Side-chain edits in a minibinder against a Leviviricetes coat protein

The starting design is an 80-residue minibinder that lays two helices across the strands and loops of its target, a coat protein from Leviviricetes. All structures and binding outcomes here are computed, not measured.

Target sequence: MAFADPQSITITGFNGGSAISLPRTQDERLKSVYMSNDGLYQITISHQPSGQQGTSSYRLRSMFRVDVKVLATDPFNADKSIYQTAGIYIVIDKPAFGFTATNLSNMASGLVSLLTASSNAAILKLVGAEH

Starting binder sequence: SDEEIEERERGYRTDYNHAEGVIRKIETQIDNVKRRLGEDSPAARRRIRSLREAKEEVERNQERNGRVHDRRIEELRRQQ

This is the structural model for those sequences.
Amino acid sequence: MAFADPQSITITGFNGGSAISLPRTQDERLKSVYMSNDGLYQITISHQPSGQQGTSSYRLRSMFRVDVKVLATDPFNADKSIYQTAGIYIVIDKPAFGFTATNLSNMASGLVSLLTASSNAAILKLVGAEH
Amino acid sequence: SDEEIEERERGYRTDYNHAEGVIRKIETQIDNVKRRLGEDSPAARRRIRSLREAKEEVERNQERNGRVHDRRIEELRRQQ
């Protein structure tokens, strides 16, 4: 059961508000990279095992990440325009046993609901912490 | 199927056009630098080089995605 190819995401304020199509451009044993044609948008899906497989020490950390690039003029050197990147991701860090797929799905859904409640209040606090 | 091929071709054309829009915006920025600072000033040359490098990155990504697209279309045709 593979992830969709291409991936599609809509992010208000980027790509003119239109859906961004990200075809798979790299595919490794535990990692796939999806990139838009302009190179400004990337999704990375990866898995990082640790501990000894087949034992209680085993863990799997699975990541779903979106990265966005903008071309920005350096405010300290007006002669330079450089790409700046921001990334948002989740990591599901699961042990060898004790959690079902449904448990982990529900945990992720609960986190997303908390973060997006009240017009993204928690997200905005997180982004603007210490200001 | 023919329908899957047509859908992927349409998506690719849309994606290609979006990337062309990004390229045109960078080209406009280059033209604006030339107009404001002239082509020969050291400051203008540095800014234009920086913008050209940014444009070339978009072009490289376009080329990569084009090859990925062509391979997928060829694969779909072989399944017919």

Both helices meet the target loop from Asn37 to Leu40. The second helix also runs from the target's Asp79 loop, past Leu71 and Tyr83, to Met35 and Thr25. Each step edits the baseline, meaning the best design so far, and is compared with it.

The predicted outcome of A43R, in the second helix, is a gain in binding. The binder's Ala43 hardly reaches target Asp79, whereas arginine lies against it and forms a salt bridge. A long, positive side chain probably suits this acidic loop. Binder Asn61 also gains contact with target Asp38, and A43R enters the baseline.

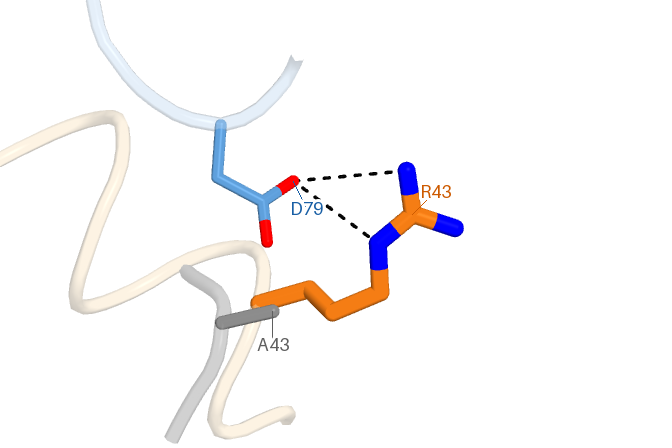
A43R beside target Asp79, with the old side chain in gray, the new one in orange and target residues in blue. Only one of the repeated predictions is pictured each time, with dashes for its possible hydrogen bonds; the text follows the consensus of the predictions, so the two can differ.

In the variant with R43K, R47F and Q62F, predicted recognition of the target is poorer. Lys43 holds no lasting contact, and Phe47 rests on the target's Asp79 loop but cannot make arginine's hydrogen bonds to Thr73 and Ser81. Phe62 keeps its backbone bond to target Asn37. The salt bridge to Asp79 from binder Arg46 disappears, while one from binder Arg36 appears. This rearranged loop contact may explain the loss, and the baseline stands.

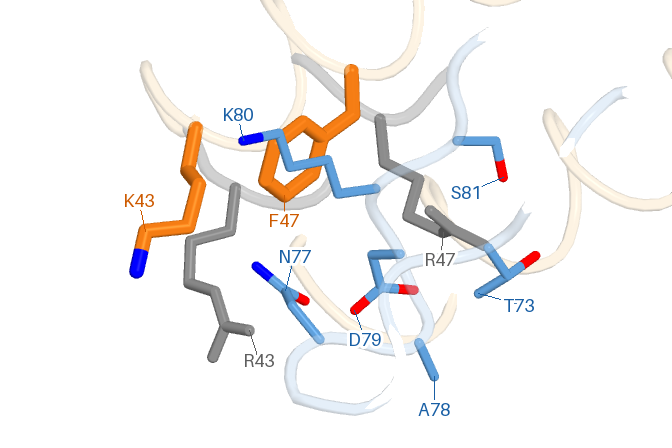
R47F and R43K near target Thr73, Asp79 and Ser81.

The variant with R8K, R43Q and A54R is predicted to bind far less tightly than the baseline. It has no reliable placement, so only the old contacts can guide interpretation. Gln43 lacks the charge that pairs with target Asp79, Arg54 puts a large charged group where alanine fits against target Leu71 and Tyr83, and Lys8 shortens the reach toward target Asp5. Any of these could contribute, and none is kept.

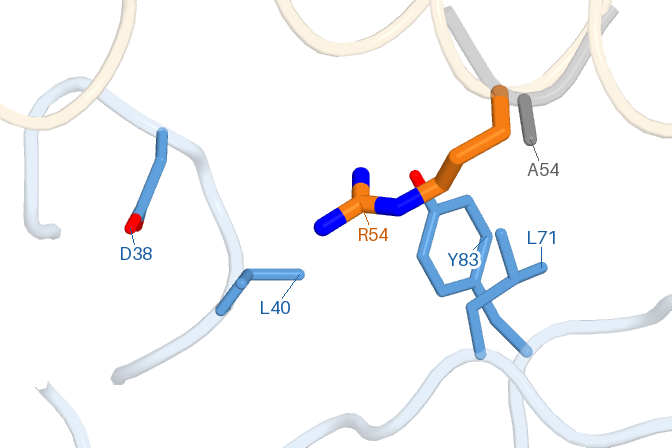
A54R, laid onto the earlier design's pose, near target Leu40, Leu71 and Tyr83.

The modeled complex suggests that R45K, R47K and E57Y together tighten binding greatly. Position 45 has no persistent contact with either residue. Lys47 keeps the hydrogen bonds to target Thr73 and Ser81 and adds a backbone bond to Asp79. Tyr57 gives up glutamate's salt bridge to target Lys69, but lies against Gly39, Lys69 and Tyr83 and hydrogen-bonds to the Gly39 backbone. A ring with a polar tip plausibly suits this mixed surface, although the credit cannot be divided. All three edits are carried forward.

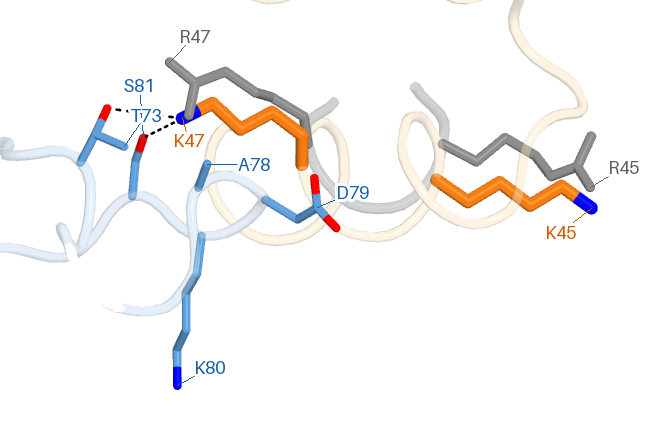
R47K and R45K, with target Thr73, Ala78, Asp79, Lys80 and Ser81.

The outcome of E9Q is no real change in predicted binding. Neither glutamate nor glutamine at this first-helix position stays in touch with the target, so removing the charge probably matters little. The baseline keeps Glu9.

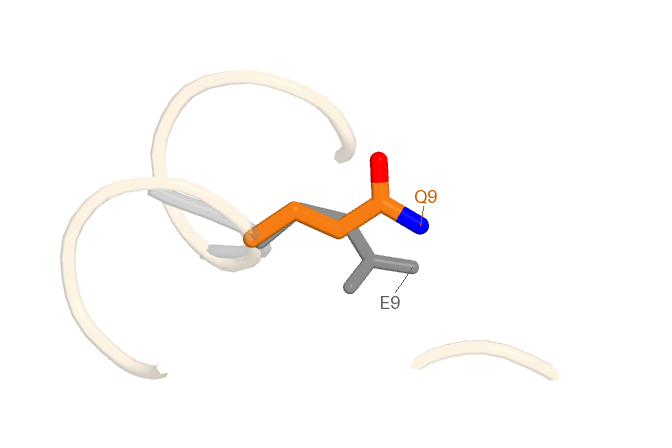
E9Q, with no target residue close enough to be drawn.

With Y57F, N61M and Q62Y, modeled recognition is much poorer. Phe57 touches the same target residues as tyrosine but lacks the hydroxyl that bonds to Gly39. Met61 trades contact with target Asp38 for Met35, and Tyr62 retains the backbone bond to Asn37. The loss of polar groups beside this loop is a possible cause, and the edits are dropped.

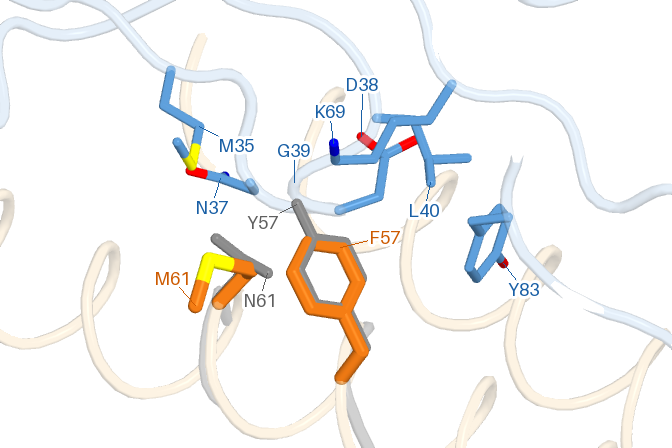
Y57F and N61M near target Met35, Asp38, Gly39, Lys69 and Tyr83.

The variant carrying R43H, V58N and V68N is expected to bind far more weakly than the baseline. No dependable pose emerges. Histidine is shorter than arginine and mostly uncharged, making it an unlikely salt-bridge partner for target Asp79. The asparagines replace nonpolar valines that rest on target Asp38 and Thr25. These effects cannot be separated, and the baseline is unchanged.

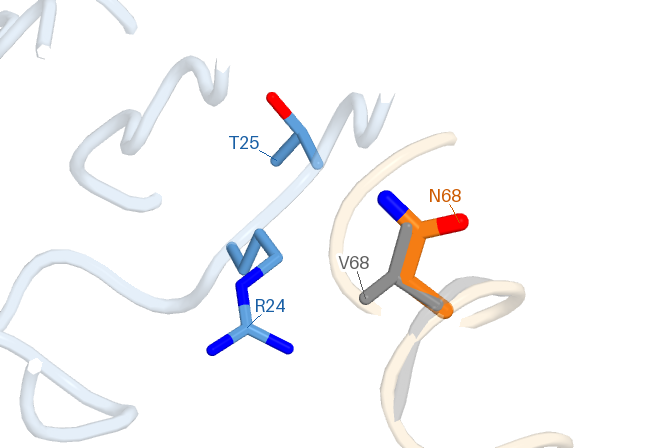
V68N, laid onto the earlier design's pose, beside target Arg24 and Thr25.

Modeling suggests that H18R, A19S and N32D, all in the first helix, tighten binding. His18 only grazes target Asn15, whereas Arg18 forms a salt bridge with target Asp38. Ser19 sits against Asn37 and Asp38 as alanine does, and position 32 stays out of steady contact. Binder Asp15 also shifts its hydrogen bonding from target Ser21 to the side chain and backbone of Asn37. The added charge pair and this shift may both help, and all three edits join the baseline.

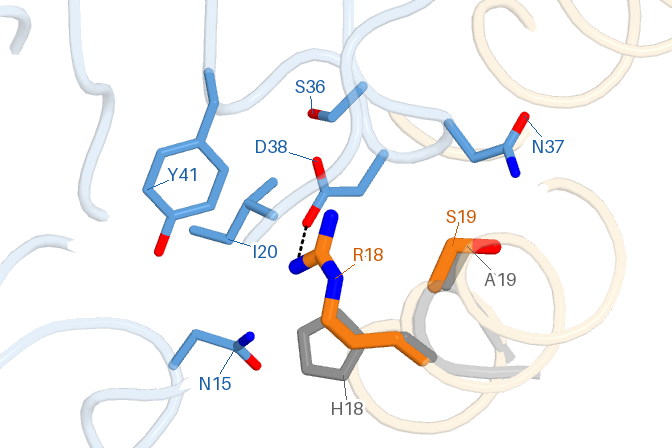
H18R and A19S near target Asn15, Asn37 and Asp38.

The computed outcome of V22I, Q62L and R64Q is a large loss of binding. Although larger than valine, Ile22 only brushes target Asp38 and Leu40. Gln64 loses arginine's contact with target Met35 and hardly meets Thr25, while Leu62 keeps the backbone bond to Asn37. Binder Tyr12 and Ser19 gain contacts, but these apparently do not offset the looser fit at positions 22 and 64. The edits are set aside.

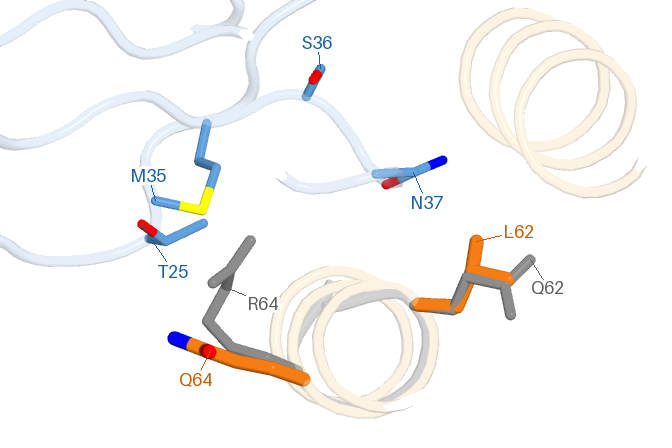
R64Q and Q62L near target Thr25, Met35 and Asn37.

In the D15W variant, predicted recognition is far poorer. The binder's Asp15 lies against target Asn37 and accepts hydrogen bonds there, and with tryptophan the complex cannot be modeled with confidence. Because this edit stands alone, the loss can be assigned to it. The bulky ring probably cannot fit the site or replace those bonds, and Asp15 stays.

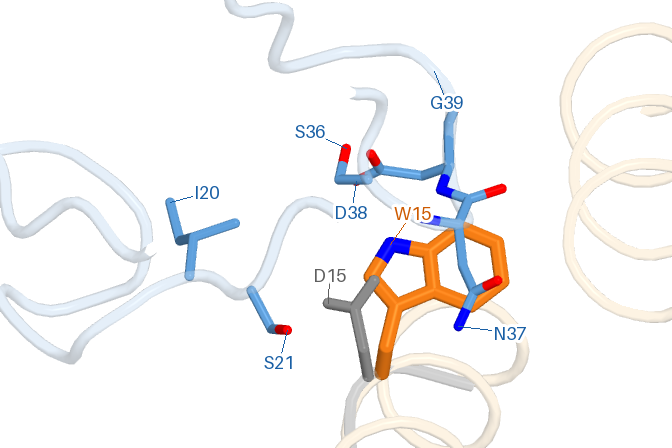
D15W, laid onto the earlier design's pose, near target Ile20, Ser21 and Asn37.

The variant with R8Q, V22I and I26T is predicted to bind less tightly than the baseline. Gln8 loses the salt bridge to target Asp5, Ile22 makes only glancing contact with Asp38 and Tyr83, and the smaller, polar Thr26 no longer reaches Leu71. The bonds from binder Asp15 and Arg18 to target Asn37 and Asp38 also vanish. The first helix thus appears less well seated, and the edits are not retained.

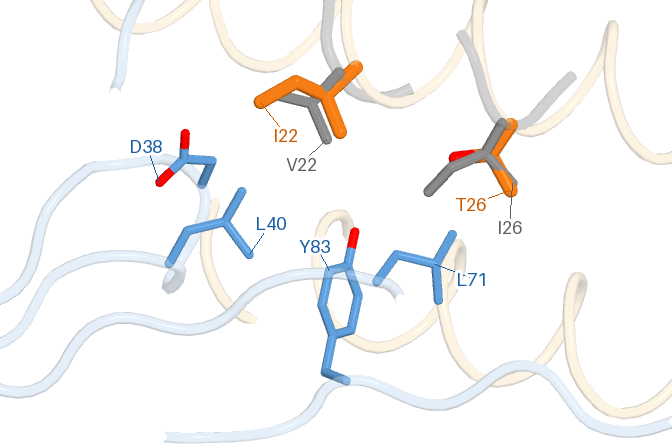
V22I and I26T near target Asp38, Leu40, Leu71 and Tyr83.

The modeled complex suggests that N65L leaves binding about the same. The binder's Asn65 hydrogen-bonds to target Asn37 and the backbone of Met35 and Ser36, whereas leucine rests on Pro23, Thr25 and Asn37. Binder Val22 and Arg64 also lose some contact. Nonpolar packing appears to make up for what is lost, but brings no clear advantage, so Asn65 remains.

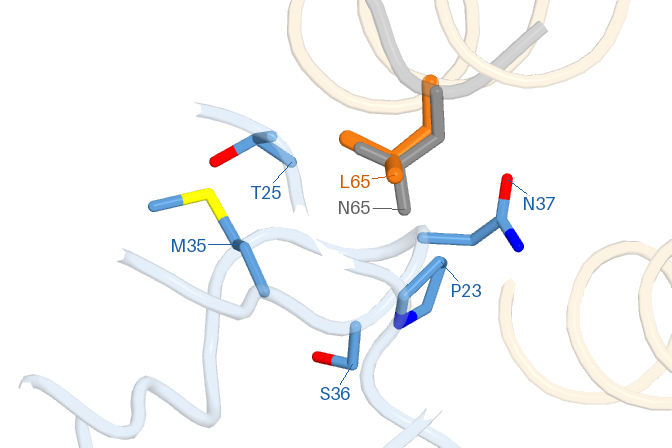
N65L among target Pro23, Thr25, Met35, Ser36 and Asn37.

The predicted outcome of Y16F, R18A and A54M is a loss of binding. Either ring at position 16 only skims target Asn37. Met54 keeps alanine's contacts and extends to target Ser81 and Ile82, but Ala18 cannot pair with Asp38. Binder Arg8 loses its salt bridge, and binder Asp15 switches from target Asn37 back to Ser21. These polar losses may outweigh the added packing, and the baseline stands.

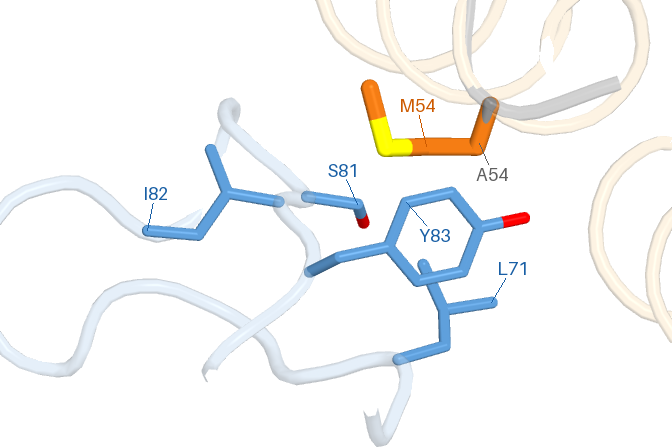
A54M against target Leu71, Ser81, Ile82 and Tyr83.

With V22Y, R64L and N65I, computed recognition is poorer. Tyr22 touches target Leu40 but no longer Asp38, and Leu64 falls away from Thr25 and Met35. Ile65 exchanges hydrogen bonds for packing on target Pro23, Met35 and Asn37. The salt bridge from binder Arg18 is also lost. Since leucine is tolerated at position 65, the other edits are plausible causes, though the branched isoleucine may behave differently. None is adopted.

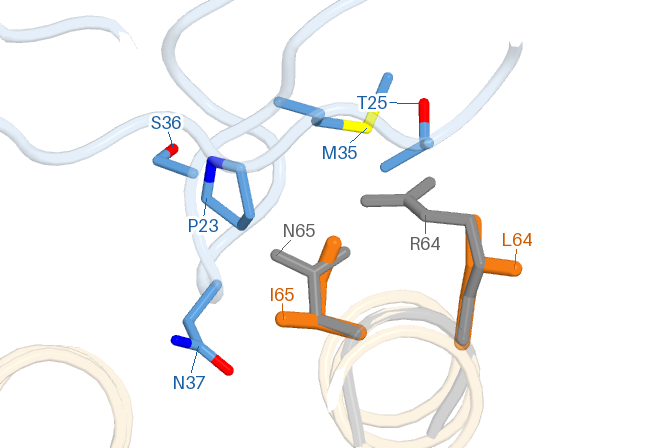
N65I and R64L near target Pro23, Thr25, Met35 and Asn37.

The variant with D15S, R43D and A54F is expected to bind much less tightly than the baseline. Ser15 still touches target Asn37 but makes no hydrogen bond to it, and Asp43 sets a negative charge beside target Asp79. Phe54 adds contact with target Leu40 while losing the backbone bond to Tyr83. Binder Arg8, Arg18 and Ile26 also lose their partners. Charge repulsion and crowding may both contribute, and the edits are discarded.

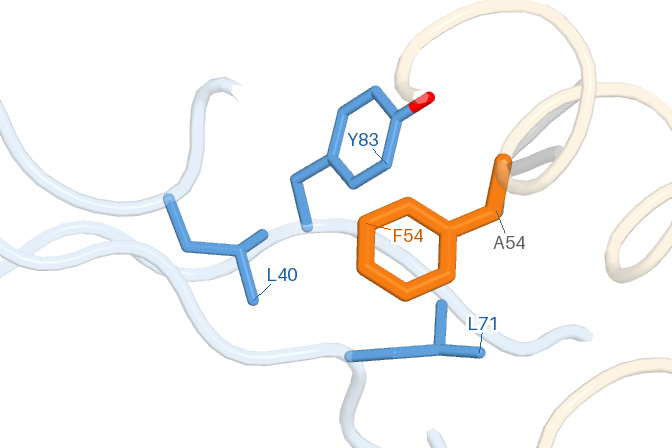
A54F among target Leu40, Leu71 and Tyr83.

Modeling suggests that K47I, Y57F and N61Y loosen binding greatly. The variant has no trustworthy pose. Isoleucine cannot supply lysine's side-chain bonds to the target's Thr73 and Ser81 region, Phe57 lacks the hydroxyl for Gly39, and Tyr61 adds bulk beside Asp38 and Gly39. Both variants containing Y57F fare much worse, which hints at a role for the hydroxyl without isolating it. The baseline is kept.

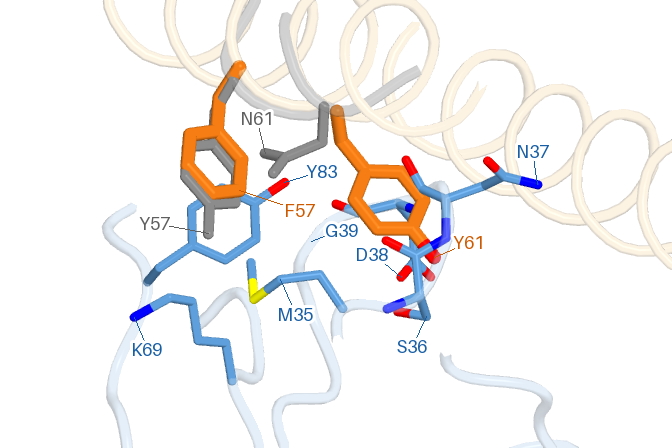
Y57F and N61Y, laid onto the earlier design's pose, near target Asp38, Gly39, Lys69 and Tyr83.

The outcome of R18A, S50H and V68N is a large predicted loss of binding. Ala18 gives up the salt bridge to target Asp38, and binder Asp15 loses contact with Asn37. His50 still lies on target Lys80 and Ser81 but lacks serine's bond to the Ser81 backbone, while Asn68 only grazes Arg24 and Thr25. Weakening several separate sites probably explains the loss, and the edits are not carried forward.

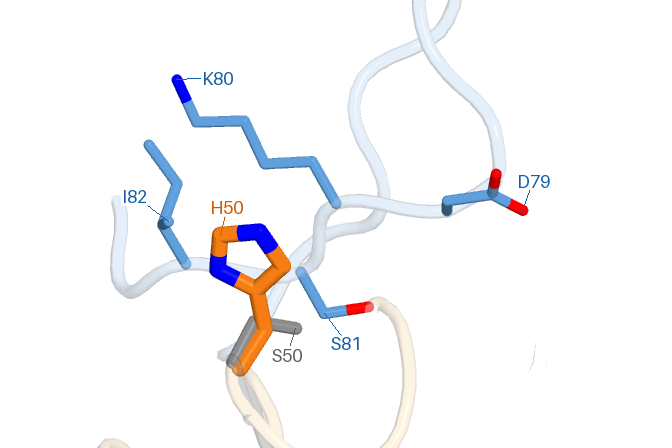
S50H beside target Asp79, Lys80, Ser81 and Ile82.

The best design overall combines H18R, A19S, N32D, A43R, R45K, R47K and E57Y. It is predicted to bind far better than the starting design, and its interface is modeled with confidence.

Final binder sequence: SDEEIEERERGYRTDYNRSEGVIRKIETQIDDVKRRLGEDSPRAKRKIRSLREAKEYVERNQERNGRVHDRRIEELRRQQ

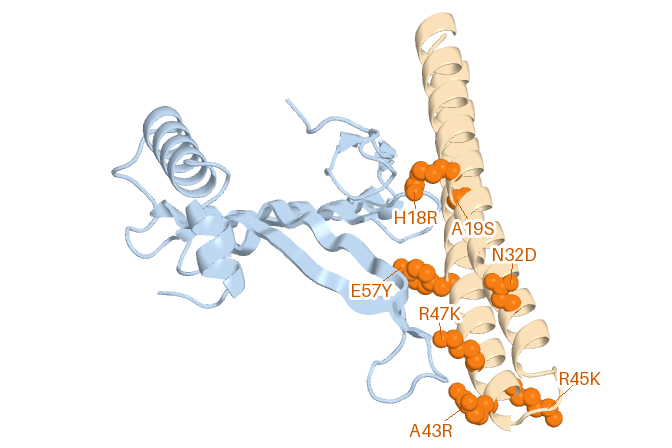
The whole final complex, with the target in pale blue, the binder in pale orange and side chains that differ from the start as orange spheres.

The predictions favor a binder that meets this target's exposed aspartates with arginines: Arg43 and Arg46 at Asp79, Arg18 at Asp38, and Arg8 at Asp5. They also favor well-placed hydrogen bonding, from binder Asp15 to target Asn37, Lys47 to Thr73 and Ser81, Ser50 to Ser81, and Tyr57 to Gly39. Compact nonpolar residues at binder positions 22, 26, 54, 58 and 68 provide the packing, supported by Asn61 at the target's Asp38 and Gly39 and by the long Arg64 over Thr25 and Met35. Binder position 65 accepts asparagine or leucine, and position 9 accepts glutamate or glutamine.

The clearest single-edit evidence favors arginine at binder position 43 and disfavors tryptophan at position 15. More tentatively, because these edits come in groups, the predictions argue against a negative charge facing target Asp79, extra bulk at binder positions 22, 54 and 61, and replacements that remove the charge at position 18 or the hydrogen-bonding groups at positions 47, 50 and 57.